# A nanobody against a putative 2-iminobutanoate/2-iminopropanoate deaminase

The target is a putative 2-iminobutanoate/2-iminopropanoate deaminase.

Target sequence: MVFLSGCIPLVPETMKVIEGGIEEQTRQAFRNFQAVLKASGCTTNDVVKTTVFLQSLGDFGKVNEIYAEIFGEHKPARSCVEVAKLPLGVLFEIEGIAVRK

Starting nanobody, numbered sequentially along the chain: QVQLVESGGGLVQAGGSLKVSCAASGRPSDLKVAAWFRQAPGKEREFVSGITWSGSTQYADSVKGRFTISRDNTKNTVSLQMDSLKPEDTAVYYCAAEQFYFEDLDLEEEYDYWGQGTQVTVSS

Computed backbone of the complex, before any changes:
């Protein structure tokens, strides 16, 4: 069982939040999430649970479009919640649990 | 392991058409993106076209309007229909695929799986 700590939209090369709004931030956080999966010997098809943290549930539609592209036909169990604040003022964070098959 | 095998290459006259196909095996349902790259003698390998699991496509400017990428999930194949072929399209065409989704399908370094290539030769 692999526990994936929260990924936020930091650009690894600069360690700064990616420029842009929810779409850019969600995509960067997923790039980070997928890098951790790859380093763990997993793919997104190995993910069994995600928790998505949003600054605003008004962003859910756009976030869900990107989320669906990332996971394809695979549908891990998901919780999605709105929070008061996220680290560094980001709009999106994702954590998860994967099982290597 | 995902394994990719190309087929359909050959010799064709300028202005003609050819279809190349890429068959995936191993864990093909894990694939999120696939692409065709090509390498002409003495040149760097370059992006031709890519497709996502949902069917979104991208094309290099040099092939737009002439080439069509498609996929068949039931056969686990990705195909490239090449029309209005020119001598400059002569190259070894490589199929590439990746288990992780990414937007810019022309990023060669993001693909972990590659076929052996199939030769396409366009005579003038």
């Amino acid at each position: 069982m692999v526990f994936l700590s929260g990924c936020i939209p930091l650009v690894p090369e600069t360690m700064k939040v990616i420029e842009g709004g929810i779409e850019e931030q969600t995509r960067q956080a997923f790039r980070n999430f997928q890098a951790v999966l790859k380093a763990s010997g997993c793919t997104t098809n190995d993910v069994v649970k995600t928790t998505v943290f949003l600054q605003s549930l008004g962003d859910f539609g756009k976030v869900n479009e990107i989320y669906a592209e990332i996971f394809g036909e695979h549908k891990p169990a998901r919780s999605c919640v709105e929070v008061a604040k996220l680290p560094l003022g980001v709009l999106f964070e994702i954590e998860g649990i994967a099982v290597r098959k | 392991q995902v394994q990719l095998v190309e087929s359909g290459g050959g010799l064709v006259q300028a202005g003609g058409s050819l279809k190349v196909s890429c068959a995936a095996s191993g864990r093909p349902s894990d694939l999120k993106v696939a692409a065709w790259f090509r390498q002409a003698p003495g040149k760097e390998r370059e992006f031709v076209s890519g497709i996502t699991w949902s069917g979104s496509t991208q094309y290099a400017d040099s092939v737009k309007g002439r080439f069509t990428i498609s996929r068949d999930n039931t056969k686990n194949t990705v195909s490239l229909q090449m029309d209005s072929l020119k001598p400059e399209d002569t190259a070894v065409y490589y199929c590439a695929a990746e288990q992780f989704y990414f937007e810019d399908l022309d990023l060669e370094e993001e693909y972990d799986y590659w076929g052996q290539g199939t030769q396409v030769t366009v005579s003038s």

All structures and binding effects described here are computed predictions rather than measurements.

## CDR1 and CDR2 near target N45 and E69

Step 1 is K32->E in the binder's CDR1, where the lysine hydrogen-bonds to target N45 and rests against F71. Predicted binding is greatly reduced, and the complex can no longer be placed reliably. The charge reversal may be unwelcome on a surface bearing the acidic D46, E69 and E73.

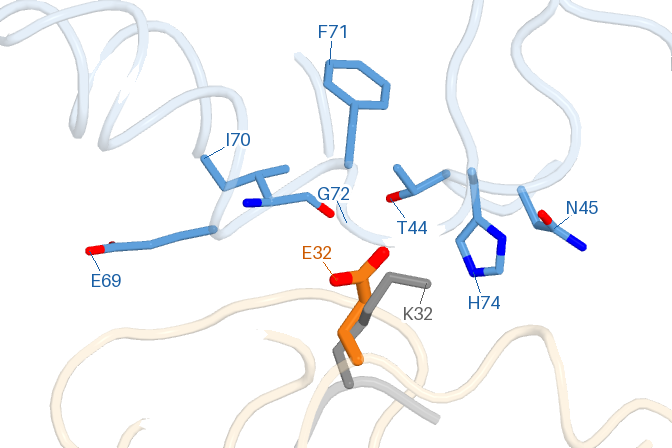
K32->E near target N45 and F71, with the old side chain gray, the new one orange and target residues blue. Only one of the repeated predictions is pictured each time, with dashes for its possible hydrogen bonds; a bond that most other predictions lack is treated as absent in the text.

Step 2 tries K32->F at the same lysine. The design is predicted to bind more weakly. The ring lies against target F71 and G72 but cannot hydrogen-bond to N45, suggesting that packing alone does not substitute for a positive, hydrogen-donating tip.

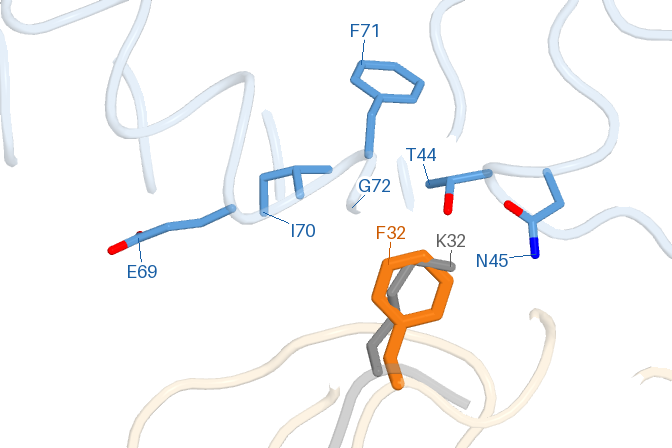
K32->F with target N45, F71 and G72.

Step 3 makes S56->K in CDR2, where the serine has no lasting contact with the target. The modelled interface improves. The lysine forms a salt bridge with target E69, probably because it has the reach and charge that serine lacks. K56 is carried forward in the best design so far.

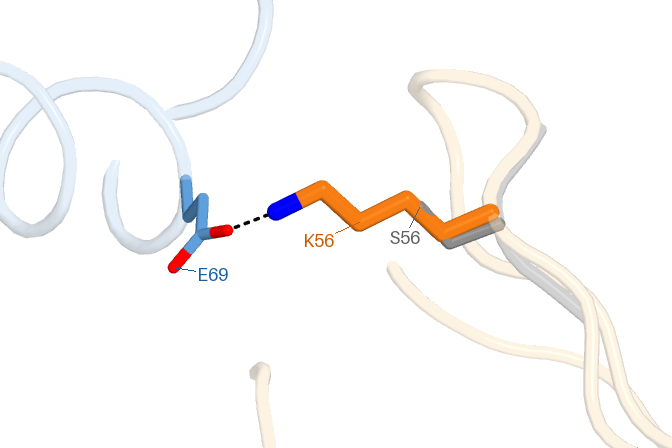
S56->K with target E69.

## The CDR3 aromatic pair and the CDR1 edge

Step 4 combines D30->E and F100->I. Binder D30, in CDR1, touches and hydrogen-bonds to target N45. Binder F100, in CDR3, covers target Q34, L37, K38, T43 and T44. Predicted binding is sharply reduced.

E30 touches T43 and N45 but loses the hydrogen bond and approaches the like-charged target D46. I100 keeps only Q34 and K38. Binder W53 also loses touch with target E73, while binder E98 gains a salt bridge to K38. Repulsion and lost packing could both contribute.

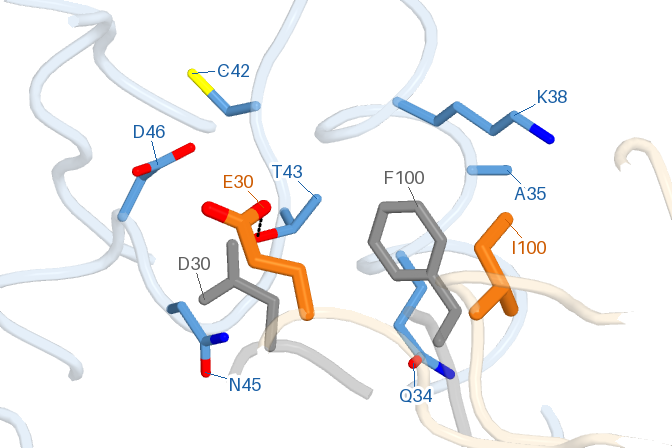
F100->I and D30->E with target Q34, K38, T43, N45 and D46.

Step 5 is Y101->N. This CDR3 tyrosine lies against target E69 and I70, and its backbone hydrogen-bonds to Q34. The modelled interface deteriorates severely. Asparagine keeps the backbone bond and adds a hydrogen bond to the E69 backbone, but the packing disappears. A small polar group seems a poor exchange for a broad ring.

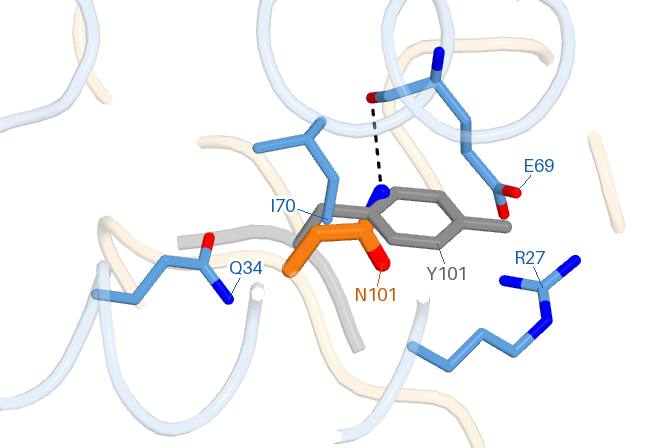
Y101->N with target Q34, E69 and I70.

Step 6 pairs K56->I with Y101->L, replacing the salt-bridge partner of target E69 and the ring beside E69 and I70. The result is predicted to bind more weakly than the best design so far. I56 only grazes E69, whereas L101 retains the tyrosine's contacts and binder K32 gains a hydrogen bond to target T44. Given step 3, the missing salt bridge is a plausible cost, though leucine's effect is not isolated.

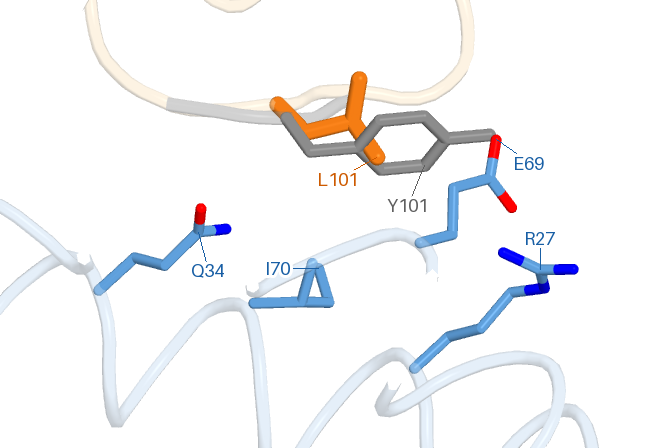
Y101->L with target Q34, E69 and I70.

In step 7, D30->Q replaces the aspartate that hydrogen-bonds to target N45. Predicted binding is essentially unchanged, and D30 stays. Glutamine merely brushes target N45 and E73, so neither the negative charge nor that hydrogen bond appears indispensable.

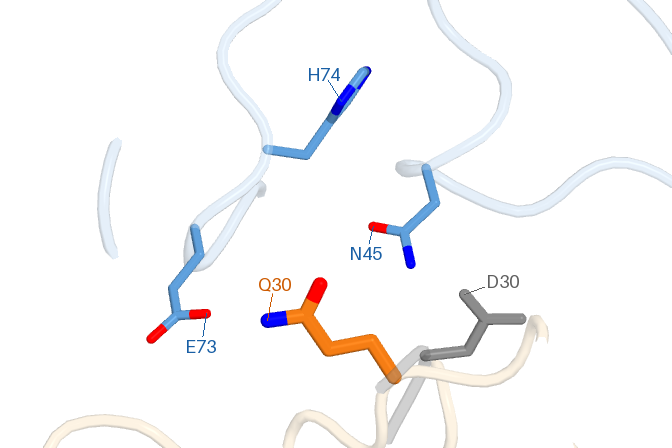
D30->Q with target N45 and E73.

Step 8, Y101->A, removes the ring from beside target E69 and I70. The design is predicted to bind far more weakly. Alanine keeps the backbone bond to Q34 and still touches I70, but it loses E69, and binder K56 loses its salt bridge to that glutamate. A bulky side chain at 101 may therefore both cover the target and help hold E69 where K56 can reach it.

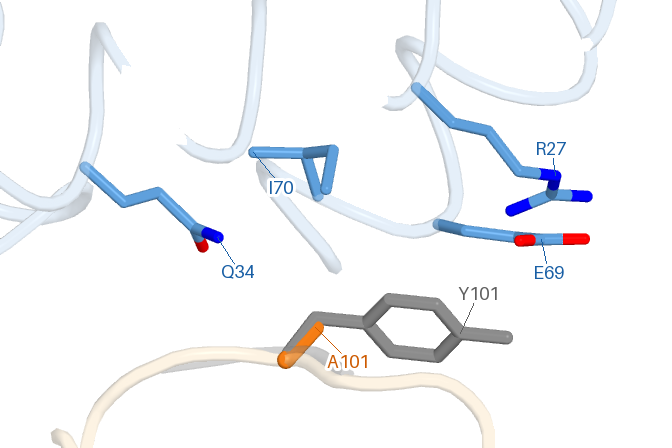
Y101->A with target Q34, E69 and I70.

Step 9 makes S29->F in CDR1 and L107->A in CDR3. The serine just grazes target N45, and the leucine has no persistent target contact. Predicted binding stays about level, and neither replacement is kept. Neither new side chain engages the target steadily, consistent with positions outside the core interface.

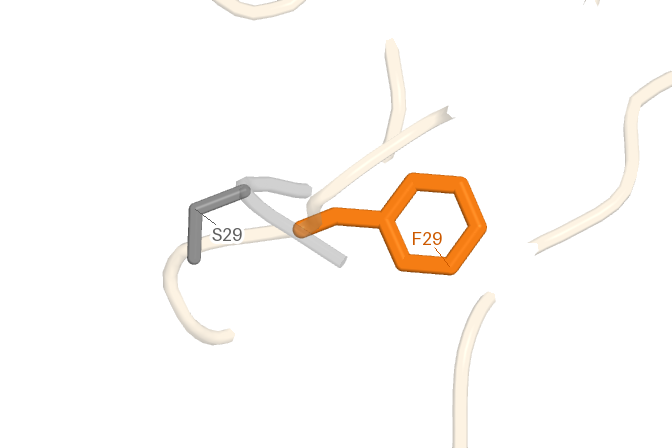
S29->F, with no target residue near enough to draw.

Step 10 is D30->A, again at the aspartate bonded to target N45. The modelled interface deteriorates. Alanine scarcely reaches N45, and binder F100 loses contact with target L37 and T44. Since glutamine is tolerated without the hydrogen bond, the explanation may be that a larger, polar residue here helps keep CDR3 seated.

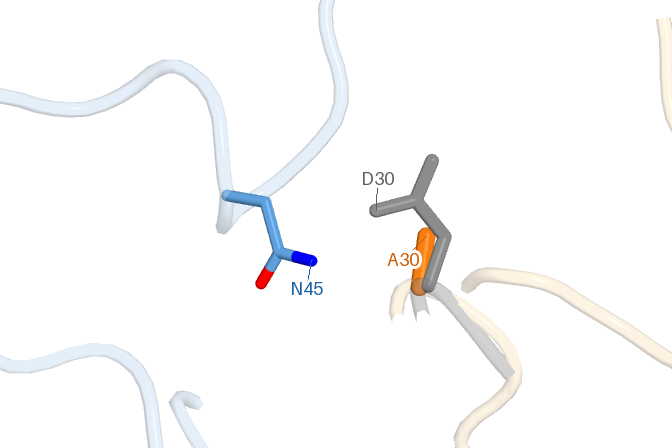
D30->A with target N45.

Step 11 tests F100->D at the ring spanning target Q34, L37, K38, T43 and T44. Predicted binding is reduced. Aspartate still touches Q34, T43 and T44 and hydrogen-bonds to the side chain and backbone of T44, but it gives up L37 and K38. Binder D30 now bonds to N45 through its backbone instead of its side chain. The new polar contacts apparently do not repay the lost nonpolar coverage.

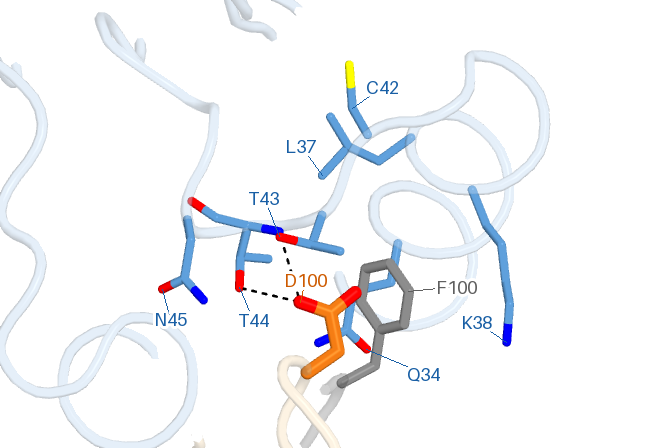
F100->D with target Q34, L37, K38, T43 and T44.

## The aromatic contacts of CDR2 and CDR3

Step 12 is W53->K in CDR2. The tryptophan hydrogen-bonds to the backbone of target E69 and lies along the loop residues G72 and E73. The variant is predicted to bind more weakly. Lysine makes only a glancing contact with E73, although binder S54 picks up a hydrogen bond to E69. Despite the nearby acids, this spot seems to suit a flat ring better than a flexible positive charge.

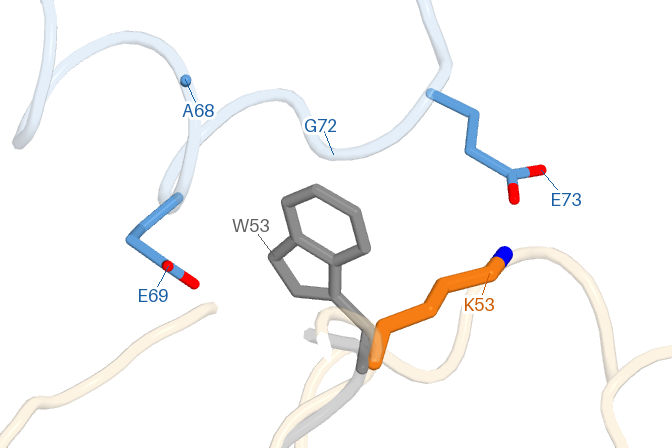
W53->K with target E69, G72 and E73.

Step 13 combines W53->Y and F100->I, changing the ring at target G72 and E73 and the ring over the patch from Q34 to T44. Predicted binding is strongly reduced. Y53 touches G72 and hydrogen-bonds to the E69 and G72 backbones, but loses E73. I100 again holds only Q34 and K38.

New contacts from binder D30 to target T43, K32 to T44 and E98 to K38 do not compensate. Steps 4 and 13 share I100, which casts suspicion on it, but neither tests it alone.

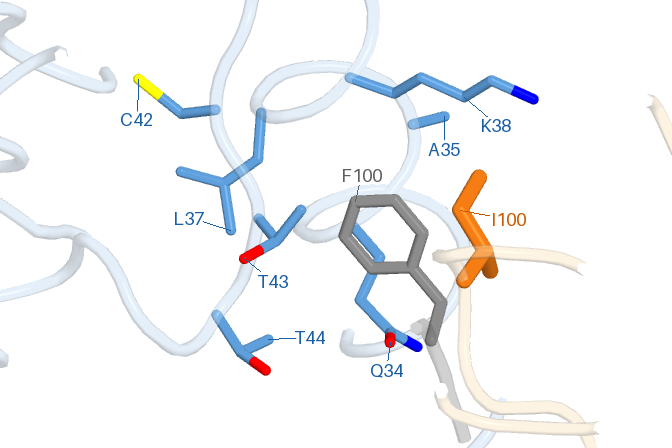
F100->I with target Q34, L37, K38, T43 and T44.

Step 14 makes S29->A, at the serine grazing target N45, and F100->Y, at the ring over that same patch. The modelled interface is about as good as before, so the best design so far stands. The A29 backbone hydrogen-bonds to N45. Y100 keeps Q34, K38 and T43, loses L37 and T44, and hydrogen-bonds to the backbone of target C42. Retaining an aromatic ring may be what makes this pair tolerable.

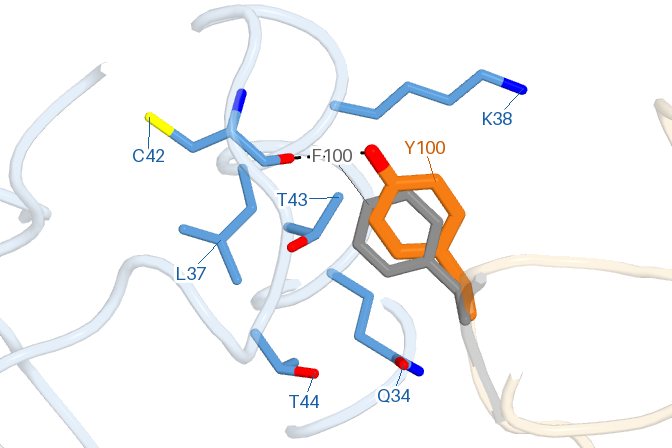
F100->Y with target Q34, K38, C42 and T43.

## CDR1 alongside CDR3

Step 15 pairs K32->L with Y101->D. The lysine bonds to target N45 and touches F71 and G72, while the tyrosine covers E69 and I70. The modelled interface deteriorates drastically, with no dependable binding arrangement. Losing the lysine and putting an acid where the ring meets E69 could each be responsible.

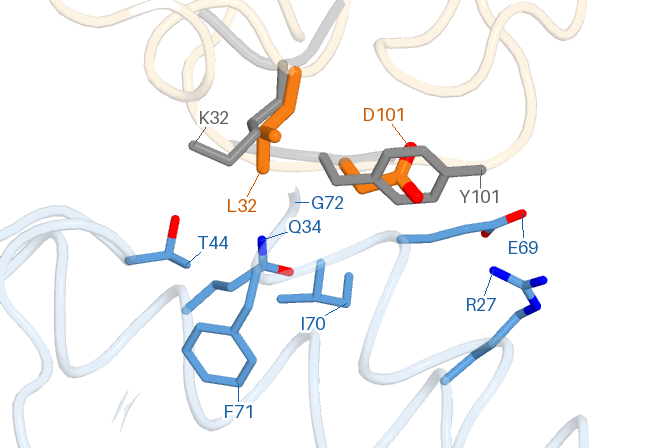
Y101->D and K32->L with target Q34, E69, I70, F71 and G72.

Step 16 makes L31->I, at a CDR1 residue with no steady target contact, and Y101->F, at the ring against target E69 and I70. The design is predicted to bind more tightly and becomes the best design so far, carrying both replacements.

F101 preserves the packing and the backbone bond to Q34, so the tyrosine hydroxyl looks dispensable. I31 stays off the target. Binder D30 gains contact with target T43, while binder E103 comes near the like-charged target E23. These contacts do not clearly explain the gain, and neither replacement can be credited alone.

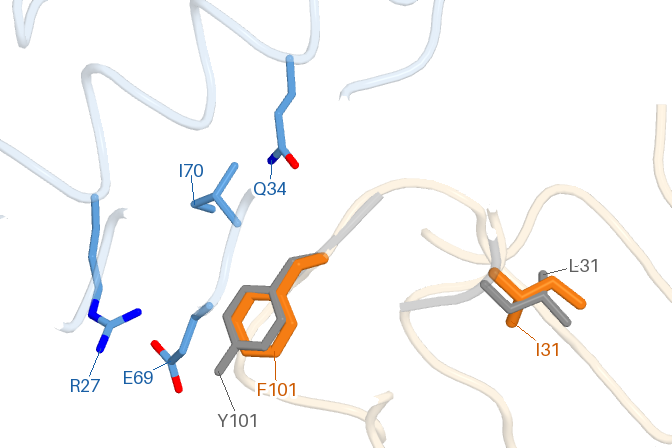
Y101->F and L31->I with target Q34, E69 and I70.

Step 17 combines K32->Q and F100->R. The lysine now bonds to target N45 and touches G72, and the phenylalanine still spans Q34, L37, K38, T43 and T44. Predicted binding is heavily reduced.

Q32 hydrogen-bonds to T44 and the I70 backbone instead of N45. R100 keeps only Q34 and K38, setting its positive charge beside that target lysine. Binder W53 loses E73, while binder E98 pairs with K38. Repulsion, reduced packing and the loss of K32 may all contribute.

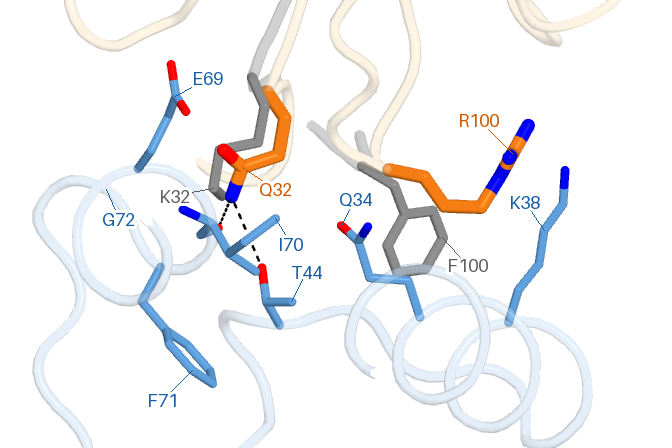
F100->R and K32->Q with target Q34, K38, T44 and I70.

Step 18 makes P28->A and A34->S in the binder's CDR1, where neither residue touches the target consistently. Predicted binding is improved, and both are kept. The new residues also stay off the target, but binder D30 gains a hydrogen bond to target T43, and binder E103 is no longer close to target E23. An indirect adjustment of loop shape is plausible, though the two replacements cannot be separated.

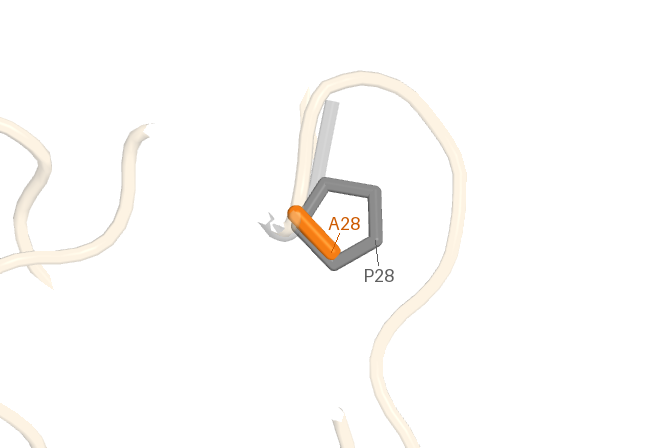
P28->A, with no target residue within drawing range.

## The interface as a whole

The best design overall carries P28->A, L31->I, A34->S, S56->K and Y101->F. It is predicted to bind much more tightly than the starting nanobody, with a confidently modelled interface.

Final sequence: QVQLVESGGGLVQAGGSLKVSCAASGRASDIKVSAWFRQAPGKEREFVSGITWSGKTQYADSVKGRFTISRDNTKNTVSLQMDSLKPEDTAVYYCAAEQFFFEDLDLEEEYDYWGQGTQVTVSS

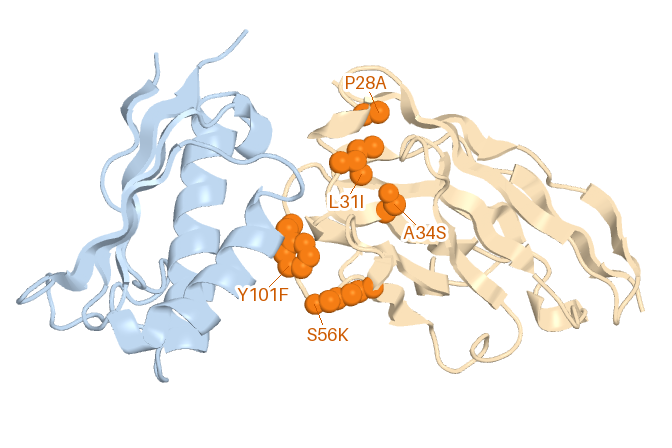
The final complex, with the target pale blue, the binder pale orange and the side chains that differ from the start as orange spheres.

The predictions favor an aromatic core. Binder position 100 suits phenylalanine, or perhaps tyrosine, over target Q34, K38 and T43. Position 101 suits phenylalanine or tyrosine against E69 and I70, and position 53 suits tryptophan along G72 and E73.

Around this core, they favor lysine at 32 for target N45, lysine at 56 for E69, and aspartate or glutamine at 30. Salt bridges from binder R27 to target D46, binder E103 to target R27, and binder D112 to target K38 are present in both the starting and final designs, but their importance is untested. CDR1 residues that do not touch the target are also worth varying.

The predictions argue against small or charged replacements for the rings, an acid at 32, alanine at 30, and probably like charges near target K38 or D46. In these models, extra hydrogen bonds generally do not make up for losing an aromatic ring.